# Designing a minibinder for dihydroneopterin aldolase

The target is dihydroneopterin aldolase from Pelagibacteraceae bacterium.

Target sequence: MKFFIEIEELKVDTIIGVFEEERLKPQTILISIKCQLDIDHNQDLDNIENVTSYSDIKNEIIKFVSASQYKTLEKLITDLKKQLDDKFPIQIEKLEINKIEIAKKYNAKKVSVSI

Starting binder: MSEMEKLVAAFSRLLAAVKEKGPTDDYRNAFAEFVTLVREASDAGVPEEEFEELRRLMKEALRIIEEAENQ

Structure prediction before any mutation:
Amino acid sequence: MKFFIEIEELKVDTIIGVFEEERLKPQTILISIKCQLDIDHNQDLDNIENVTSYSDIKNEIIKFVSASQYKTLEKLITDLKKQLDDKFPIQIEKLEINKIEIAKKYNAKKVSVSI
Amino acid sequence: MSEMEKLVAAFSRLLAAVKEKGPTDDYRNAFAEFVTLVREASDAGVPEEEFEELRRLMKEALRIIEEAENQ
């Protein structure tokens, strides 16, 4: 049985960017993920262990990103995807990072990188 | 405790975690905590006379974490 987990616009504080002001001023970024989880249909789906998998994914995203200091979103998202693929039996359909401050600078609704 | 005092304390924990040479998670967690405190202090608006100290601590934290990650 296949389920989708979707976390939209998870807020994480990190250091991201090449400019000195970006290195010295932490930013809140928004991380969105949609992934597929395959659960054995013989398992009790009302078991709390089976319903906590999205919390594990959320916590790993926060742990990885909040401890990072990447220069580019492309490298951050690439390494984050690898970390999640290595740790969880999921298939990621979409992973997106929205850099809020650059969207404001461009007077744009959203500036993001996705894979 | 003031925002600057919290920052100095968190910075000291980062230094201690790096010096202990313990699990990588110890100094990474300390760094993440420090970064969050810097963001919160910046958002709350630190006194102007503390801006340079805040930036100096952030710059030093970045140097320390880069060295730890390259060992």
């Amino acid at each position: 049985m296949k389920f989708f987990i979707e976390i939209e616009e998870l807020k994480v504080d990190t250091i991201i960017g090449v400019f000195e002001e970006e290195r010295l001023k932490p930013q809140t970024i928004l991380i969105s993920i949609k992934c597929q989880l395959d659960i054995d249909h013989n398992q009790d789906l009302d078991n709390i262990e089976n319903v906590t998998s999205y919390s594990d994914i959320k916590n790993e995203i926060i742990k990885f990103v909040s401890a990072s200091q990447y220069k580019t979103l492309e490298k951050l998202i690439t390494d984050l995807k690898k970390q999640l693929d290595d740790k969880f039996p999921i298939q990621i359909e979409k992973l997106e990072i929205n850099k809020i401050e650059i969207a404001k600078k461009y007077n744009a609704k959203k500036v993001s990188v996705s894979i | 405790m003031s925002e600057m005092e919290k920052l100095v304390a968190a910075f000291s924990r980062l230094l201690a975690a790096v010096k202990e040479k313990g699990p990588t998670d110890d100094y990474r967690n300390a760094f993440a905590e420090f970064v969050t405190l810097v963001r919160e202090a910046s958002d709350a608006g630190v006194p102007e006379e503390e801006f340079e100290e805040l930036r100096r601590l952030m710059k030093e934290a970045l140097r320390i974490i880069e060295e730890a990650e390259n060992q």

Every structure and binding outcome here is a computer prediction, not a laboratory measurement.

## 1. Binder position 39

Problem: Say whether phenylalanine in place of Arg39 hurts or helps predicted binding.

Solution: It hurts badly. Arg39, on binder helix 2, lies against the target's Pro26 and forms a salt bridge with its Asp13. The mutant has no reliable pose, perhaps because an uncharged ring suits that acidic neighbor poorly.

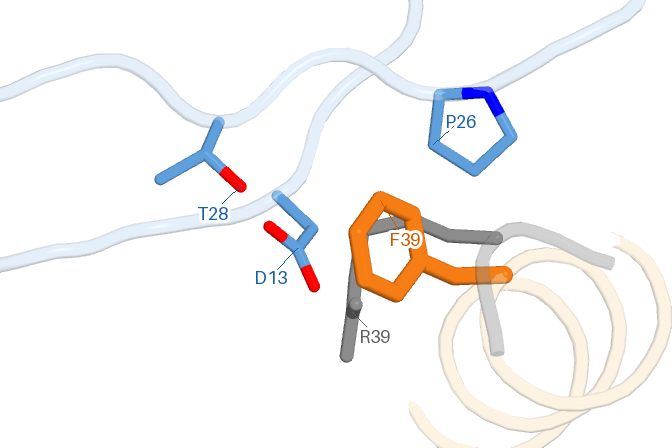
Phenylalanine (orange) replacing Arg39 (gray), with target Asp13, Pro26 and Thr28 (blue). These views use one predicted model apiece and draw its polar contacts as dashes; the discussion ignores those that don't recur across predictions.

## 2. Binder position 59

Problem: True or false: arginine in place of Lys59 weakens predicted binding.

Solution: False; it barely shifts. Both side chains reach from helix 3 to target Leu24. Arginine adds a salt bridge to target Glu20 without apparent benefit, so lysine stays.

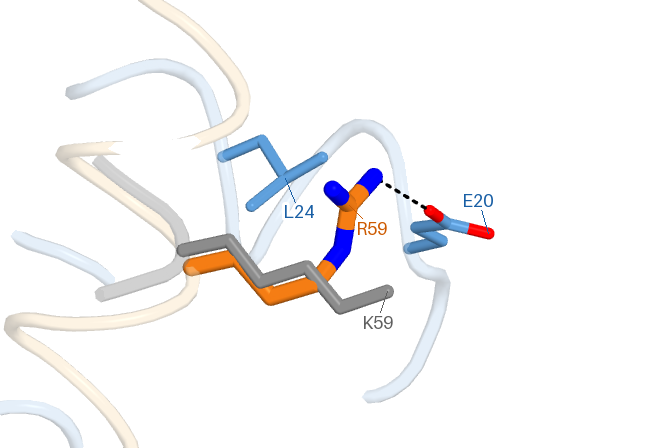
Arginine replacing Lys59, with target Glu20 and Leu24.

## 3. Binder positions 28, 38, 55 and 59

Problem: Evaluate the effect on affinity of glutamine in place of both Arg28 and Arg55, phenylalanine in place of Val38, and glycine in place of Lys59.

Solution: Predicted affinity falls sharply. Originally, Arg28 meets target Ala67, Val38 meets Pro26, and Lys59 rests on Leu24, which Arg55 only grazes. The mutant cannot be placed confidently, and no single mutation can be blamed.

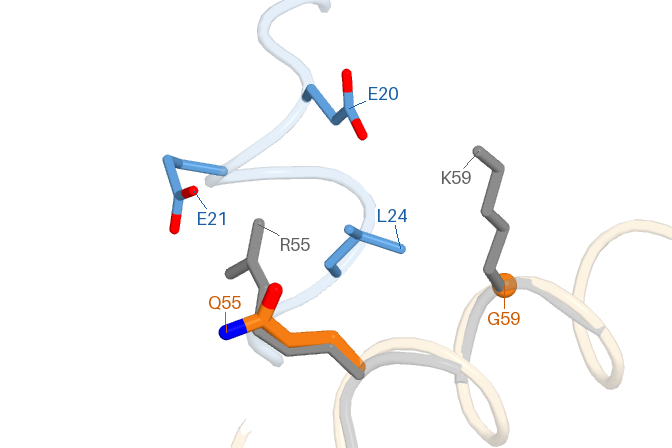
Gln55 and Gly59 laid onto the earlier pose, with target Glu20, Glu21 and Leu24.

## 4. Binder position 39

Problem: Does lysine in place of Arg39 improve on the working design's affinity?

Solution: Yes, predicted affinity is far better. Lysine keeps contact with target Asp13 and Pro26 and adds Gln27, although the salt bridge disappears. Its slimmer, still positive tip may fit better here. This mutant becomes the working design.

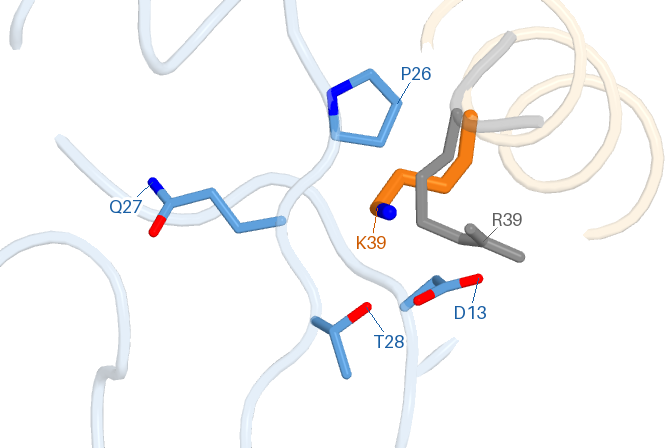
Lysine replacing Arg39, with target Asp13, Pro26, Gln27 and Thr28.

## 5. Binder position 62

Problem: Say whether serine in place of Leu62 hurts or helps binding.

Solution: It hurts in the prediction. On helix 3, leucine covers target Ile15 and Arg23. Serine instead hydrogen-bonds to target Gln69, while binder Phe31 loses touch with that residue. The new bonds apparently fail to repay the lost packing here, so leucine stays.

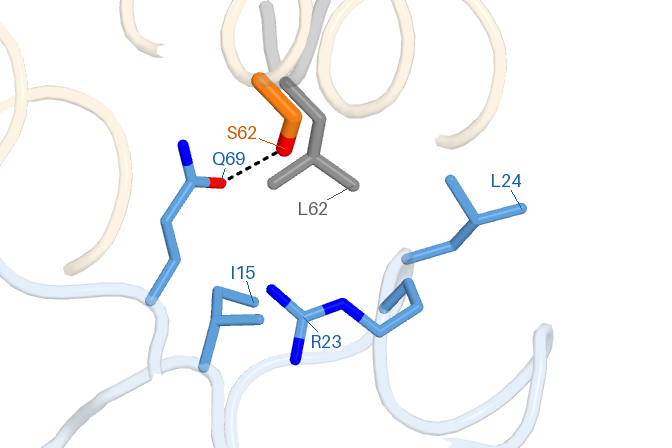
Serine replacing Leu62, with target Ile15, Arg23, Leu24 and Gln69.

## 6. Binder position 59

Problem: True or false: glutamate in place of Lys59 makes a weaker binder.

Solution: True, it is predicted to be weaker. Contact with target Leu24 survives, but the new negative charge sits near target Glu20. Repulsion would explain why arginine is tolerated and glutamate is not.

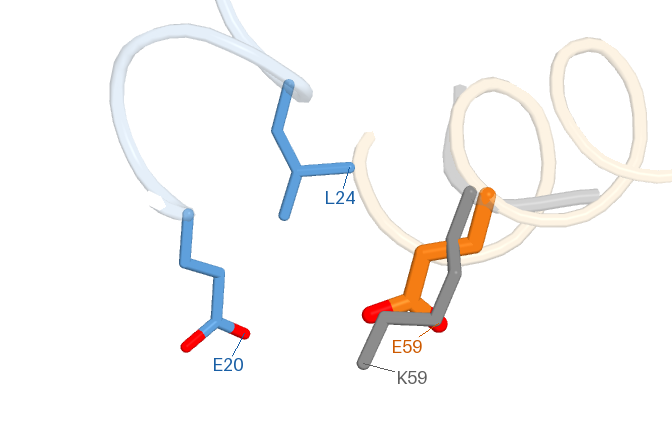
Glutamate replacing Lys59, with target Glu20 and Leu24.

## 7. Binder positions 29, 31, 39 and 55

Problem: Evaluate glutamate in place of Asn29, glutamine in place of both Phe31 and Arg55, and histidine in place of Lys39.

Solution: Computed affinity drops steeply, and no dependable pose emerges. In the working design, Asn29 brushes target Lys63, Phe31 lies on Ala67 and Gln69, and Arg55 forms salt bridges with Glu20 and Glu21. Losing the ring, those bridges or Lys39's contacts could each contribute.

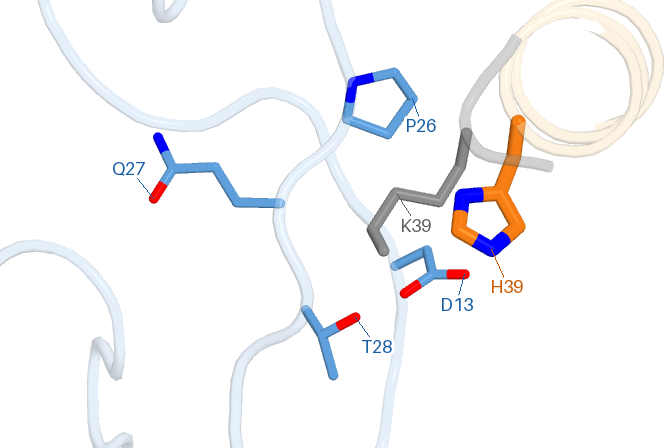
Histidine replacing Lys39, with target Asp13, Pro26, Gln27 and Thr28.

## 8. Binder positions 13, 55, 62 and 65

Problem: Is affinity better with glutamate in place of Arg13, asparagine in place of Arg55, serine in place of Leu62, and valine in place of Ile65?

Solution: Yes, predicted affinity is better. Position 13, on helix 1, makes no lasting target contact either way, and position 65 still just grazes target Gln69. Asn55 trades arginine's salt bridges for packing against target Leu24, and Ser62 again exchanges packing for hydrogen bonds to Gln69.

Serine alone is predicted to hurt, so its companions evidently matter, though the contacts do not show how. All four mutations enter the working design.

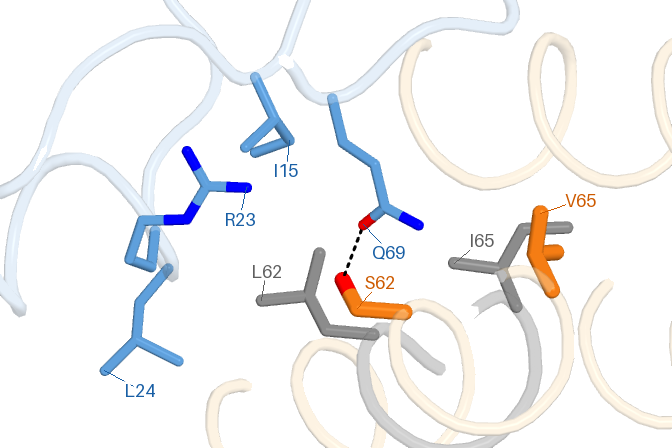
Serine replacing Leu62 and valine replacing Ile65, with target Ile15, Arg23, Leu24 and Gln69.

## 9. Binder position 58

Problem: Say whether tryptophan in place of Met58 hurts or helps predicted binding.

Solution: It hurts greatly. From helix 3, methionine nestles against the target's hydrophobic Ile15 and Leu24. Tryptophan yields no trustworthy pose; its rigid rings probably cannot follow a surface that a flexible chain can.

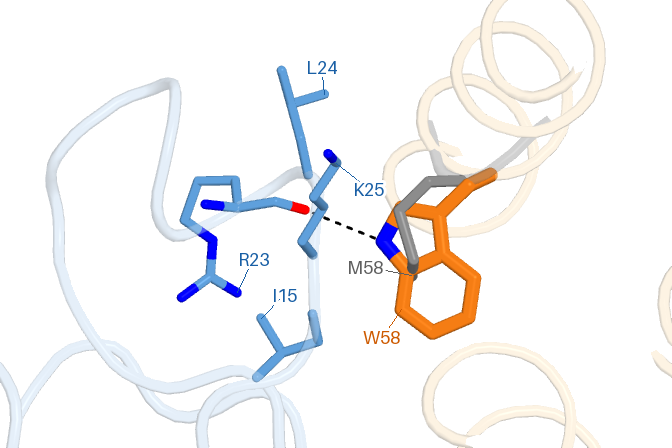
Tryptophan replacing Met58, with target Ile15, Arg23, Leu24 and Lys25.

## 10. Binder position 35

Problem: True or false: glutamate in place of Val35 weakens binding.

Solution: True, predicted binding is much weaker. Valine, on helix 2, makes a nonpolar contact with target Pro26. The mutant's placement is uncertain, plausibly because a charge is costly to bury there.

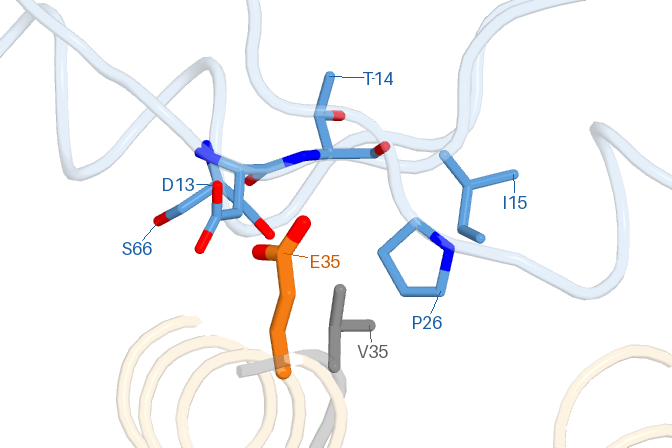
Glu35 laid onto the earlier pose, with target Asp13, Ile15 and Pro26.

## 11. Binder positions 25, 32, 55 and 58

Problem: Evaluate glutamate in place of Asp25, glycine in place of Ala32, glutamine in place of Asn55, and isoleucine in place of Met58.

Solution: Modelled affinity decreases greatly. The pose shifts, though Glu25 preserves the salt bridge to target Lys63. Gly32 loses target Ala67 and only skims Ser66, Gln55 loosens from Leu24, and Ile58 keeps Leu24 but loses Ile15. Thinner packing across both helices is a likely cause.

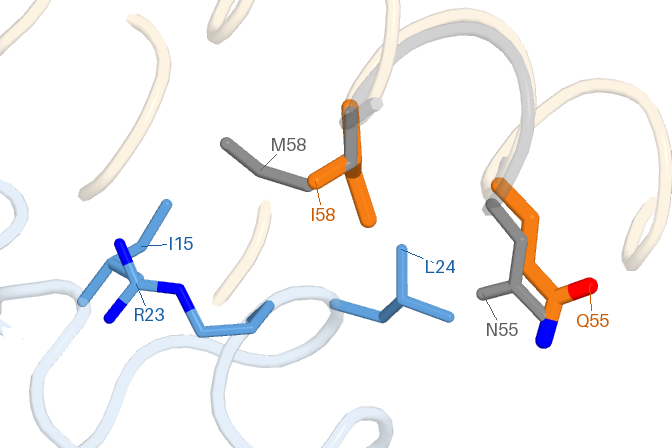
Isoleucine replacing Met58 and glutamine replacing Asn55, with target Ile15, Arg23 and Leu24.

## 12. Binder positions 39, 55, 59 and 62

Problem: Does affinity improve with arginine in place of both Lys39 and Ser62, tyrosine in place of Asn55, and glutamine in place of Lys59?

Solution: No, predicted affinity is far poorer, with no convincing pose. The mutant undoes the favorable lysine at 39 and replaces the partners of target Leu24, Gln69 and Glu20, which now has a salt bridge with Lys59. These effects cannot be separated here.

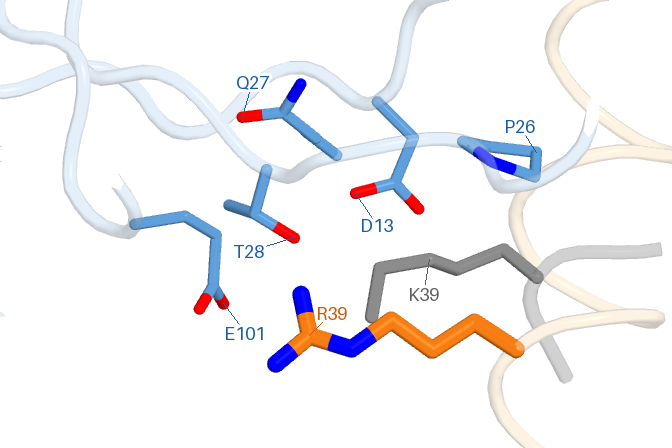
Arg39 laid onto the earlier pose, with target Asp13, Pro26, Gln27 and Glu101.

## 13. Binder position 55

Problem: Say whether tyrosine in place of Asn55, alone, hurts or helps.

Solution: It severely hurts predicted binding. Asparagine sits against target Leu24, whereas tyrosine gives no credible pose. Long, flexible arginine is accommodated here earlier, so the ring's shape may matter more than length.

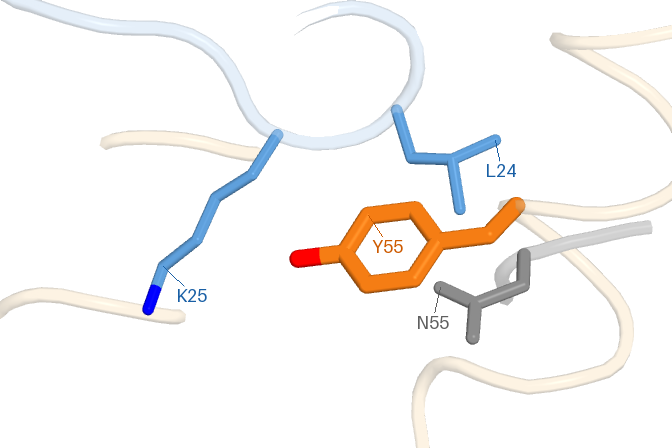
Tyrosine replacing Asn55, with target Leu24 and Lys25.

## 14. Binder positions 29, 32, 62 and 65

Problem: True or false: glycine in place of Asn29, Ala32 and Ser62, with proline in place of Val65, weakens binding.

Solution: True, it is computed to be far weaker, and the pose is unresolved. The mutations remove Ala32's methyl group from target Ser66 and Ala67, and Ser62's hydroxyl from Gln69; the other two positions have only glancing contacts. Glycine and proline may also destabilize the helices.

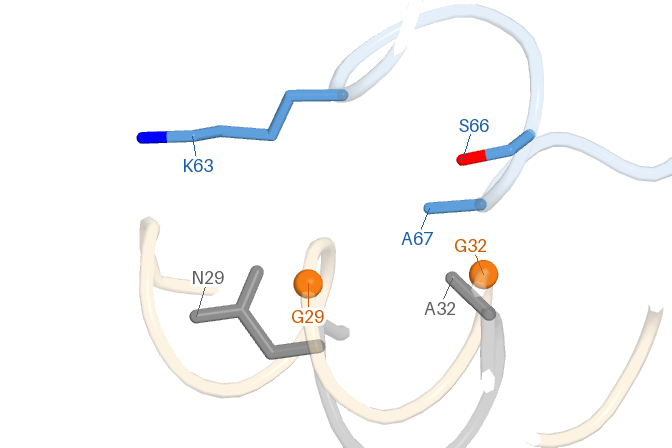
Glycines replacing Asn29 and Ala32, with target Lys63, Ser66 and Ala67.

## 15. Binder position 58

Problem: Evaluate the effect on affinity of histidine in place of Met58.

Solution: Predicted affinity decreases sharply. Methionine's packing on target Ile15 and Leu24 gives way to faint contacts with these, Arg23 and Gln69. Binder Val35 gains target Asp13, but the Asp25 salt bridge, Lys39's contact with Gln27 and Ser62's backbone hydrogen bond vanish. A polar ring seems to unsettle the wider interface.

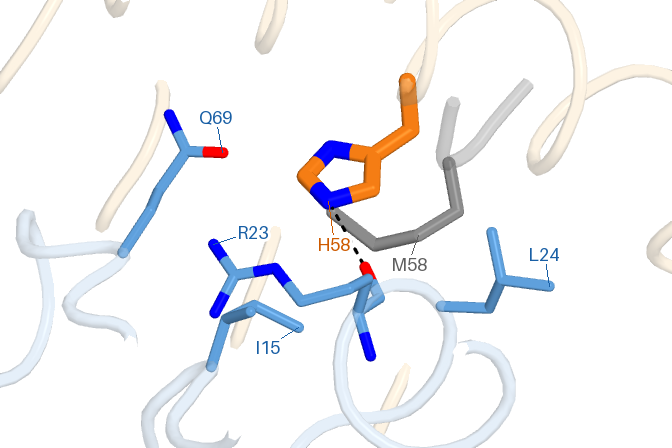
Histidine replacing Met58, with target Ile15, Arg23, Leu24 and Gln69.

## 16. Binder positions 31, 42, 58 and 62

Problem: Does affinity improve with tyrosine in place of Phe31, arginine in place of both Ser42 and Ser62, and alanine in place of Met58?

Solution: No, expected affinity is far poorer, and no firm pose is found. Alanine probably leaves target Ile15 and Leu24 uncovered. However, both partners of target Gln69 also change, as does Ser42 at the fringe of target Lys25, so blame remains unassigned.

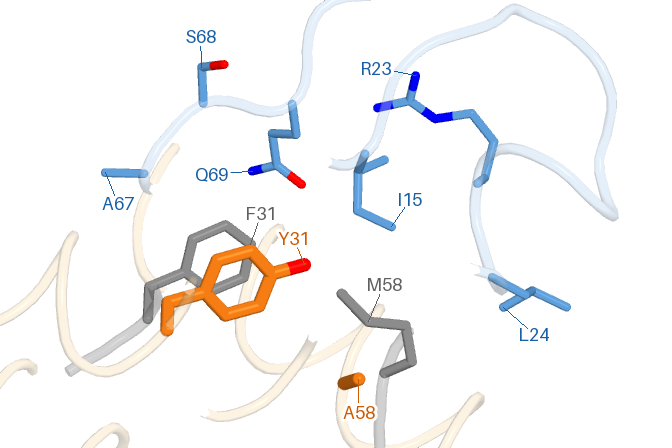
Tyr31 and Ala58 laid onto the earlier pose, with target Ile15, Leu24, Ala67 and Gln69.

## What the predictions favor

The best design is mutant 8, carrying Glu13, Lys39, Asn55, Ser62 and Val65. It has a confidently modelled interface and far better predicted binding than the start.

Final binder: MSEMEKLVAAFSELLAAVKEKGPTDDYRNAFAEFVTLVKEASDAGVPEEEFEELNRLMKEASRIVEEAENQ

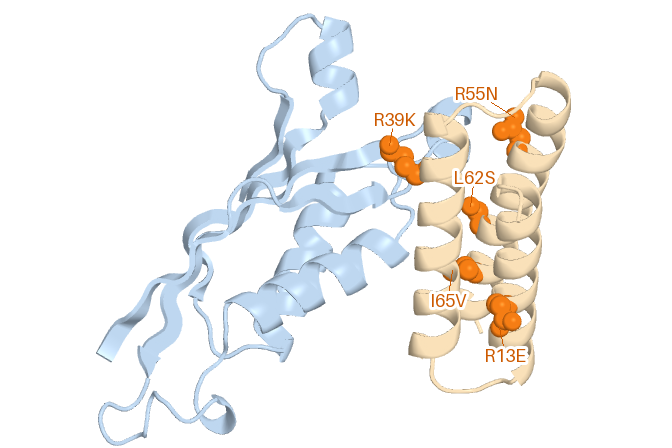
The final complex, with the target pale blue, the binder pale orange and mutated side chains as orange spheres.

On binder helix 2, the predictions favor lysine at 39 against target Asp13, Pro26 and Gln27, and nonpolar valine at 35 against Pro26. Other retained contacts, never tested singly, are Asp25 with target Lys63, Arg28, Phe31 and Ala32 around Ala67, and Val38 on Pro26.

On helix 3, they favor flexible, hydrophobic methionine at 58 over target Ile15 and Leu24, and a positive charge at 59 near Glu20. Small polar residues at 55 and 62, meeting target Leu24 and Gln69, are supported only within mutant 8's combination.

They disfavor the rings tried at binder positions 39, 55 and 58, glutamate at 35 or 59, and probably glycine or proline in the contacting helices.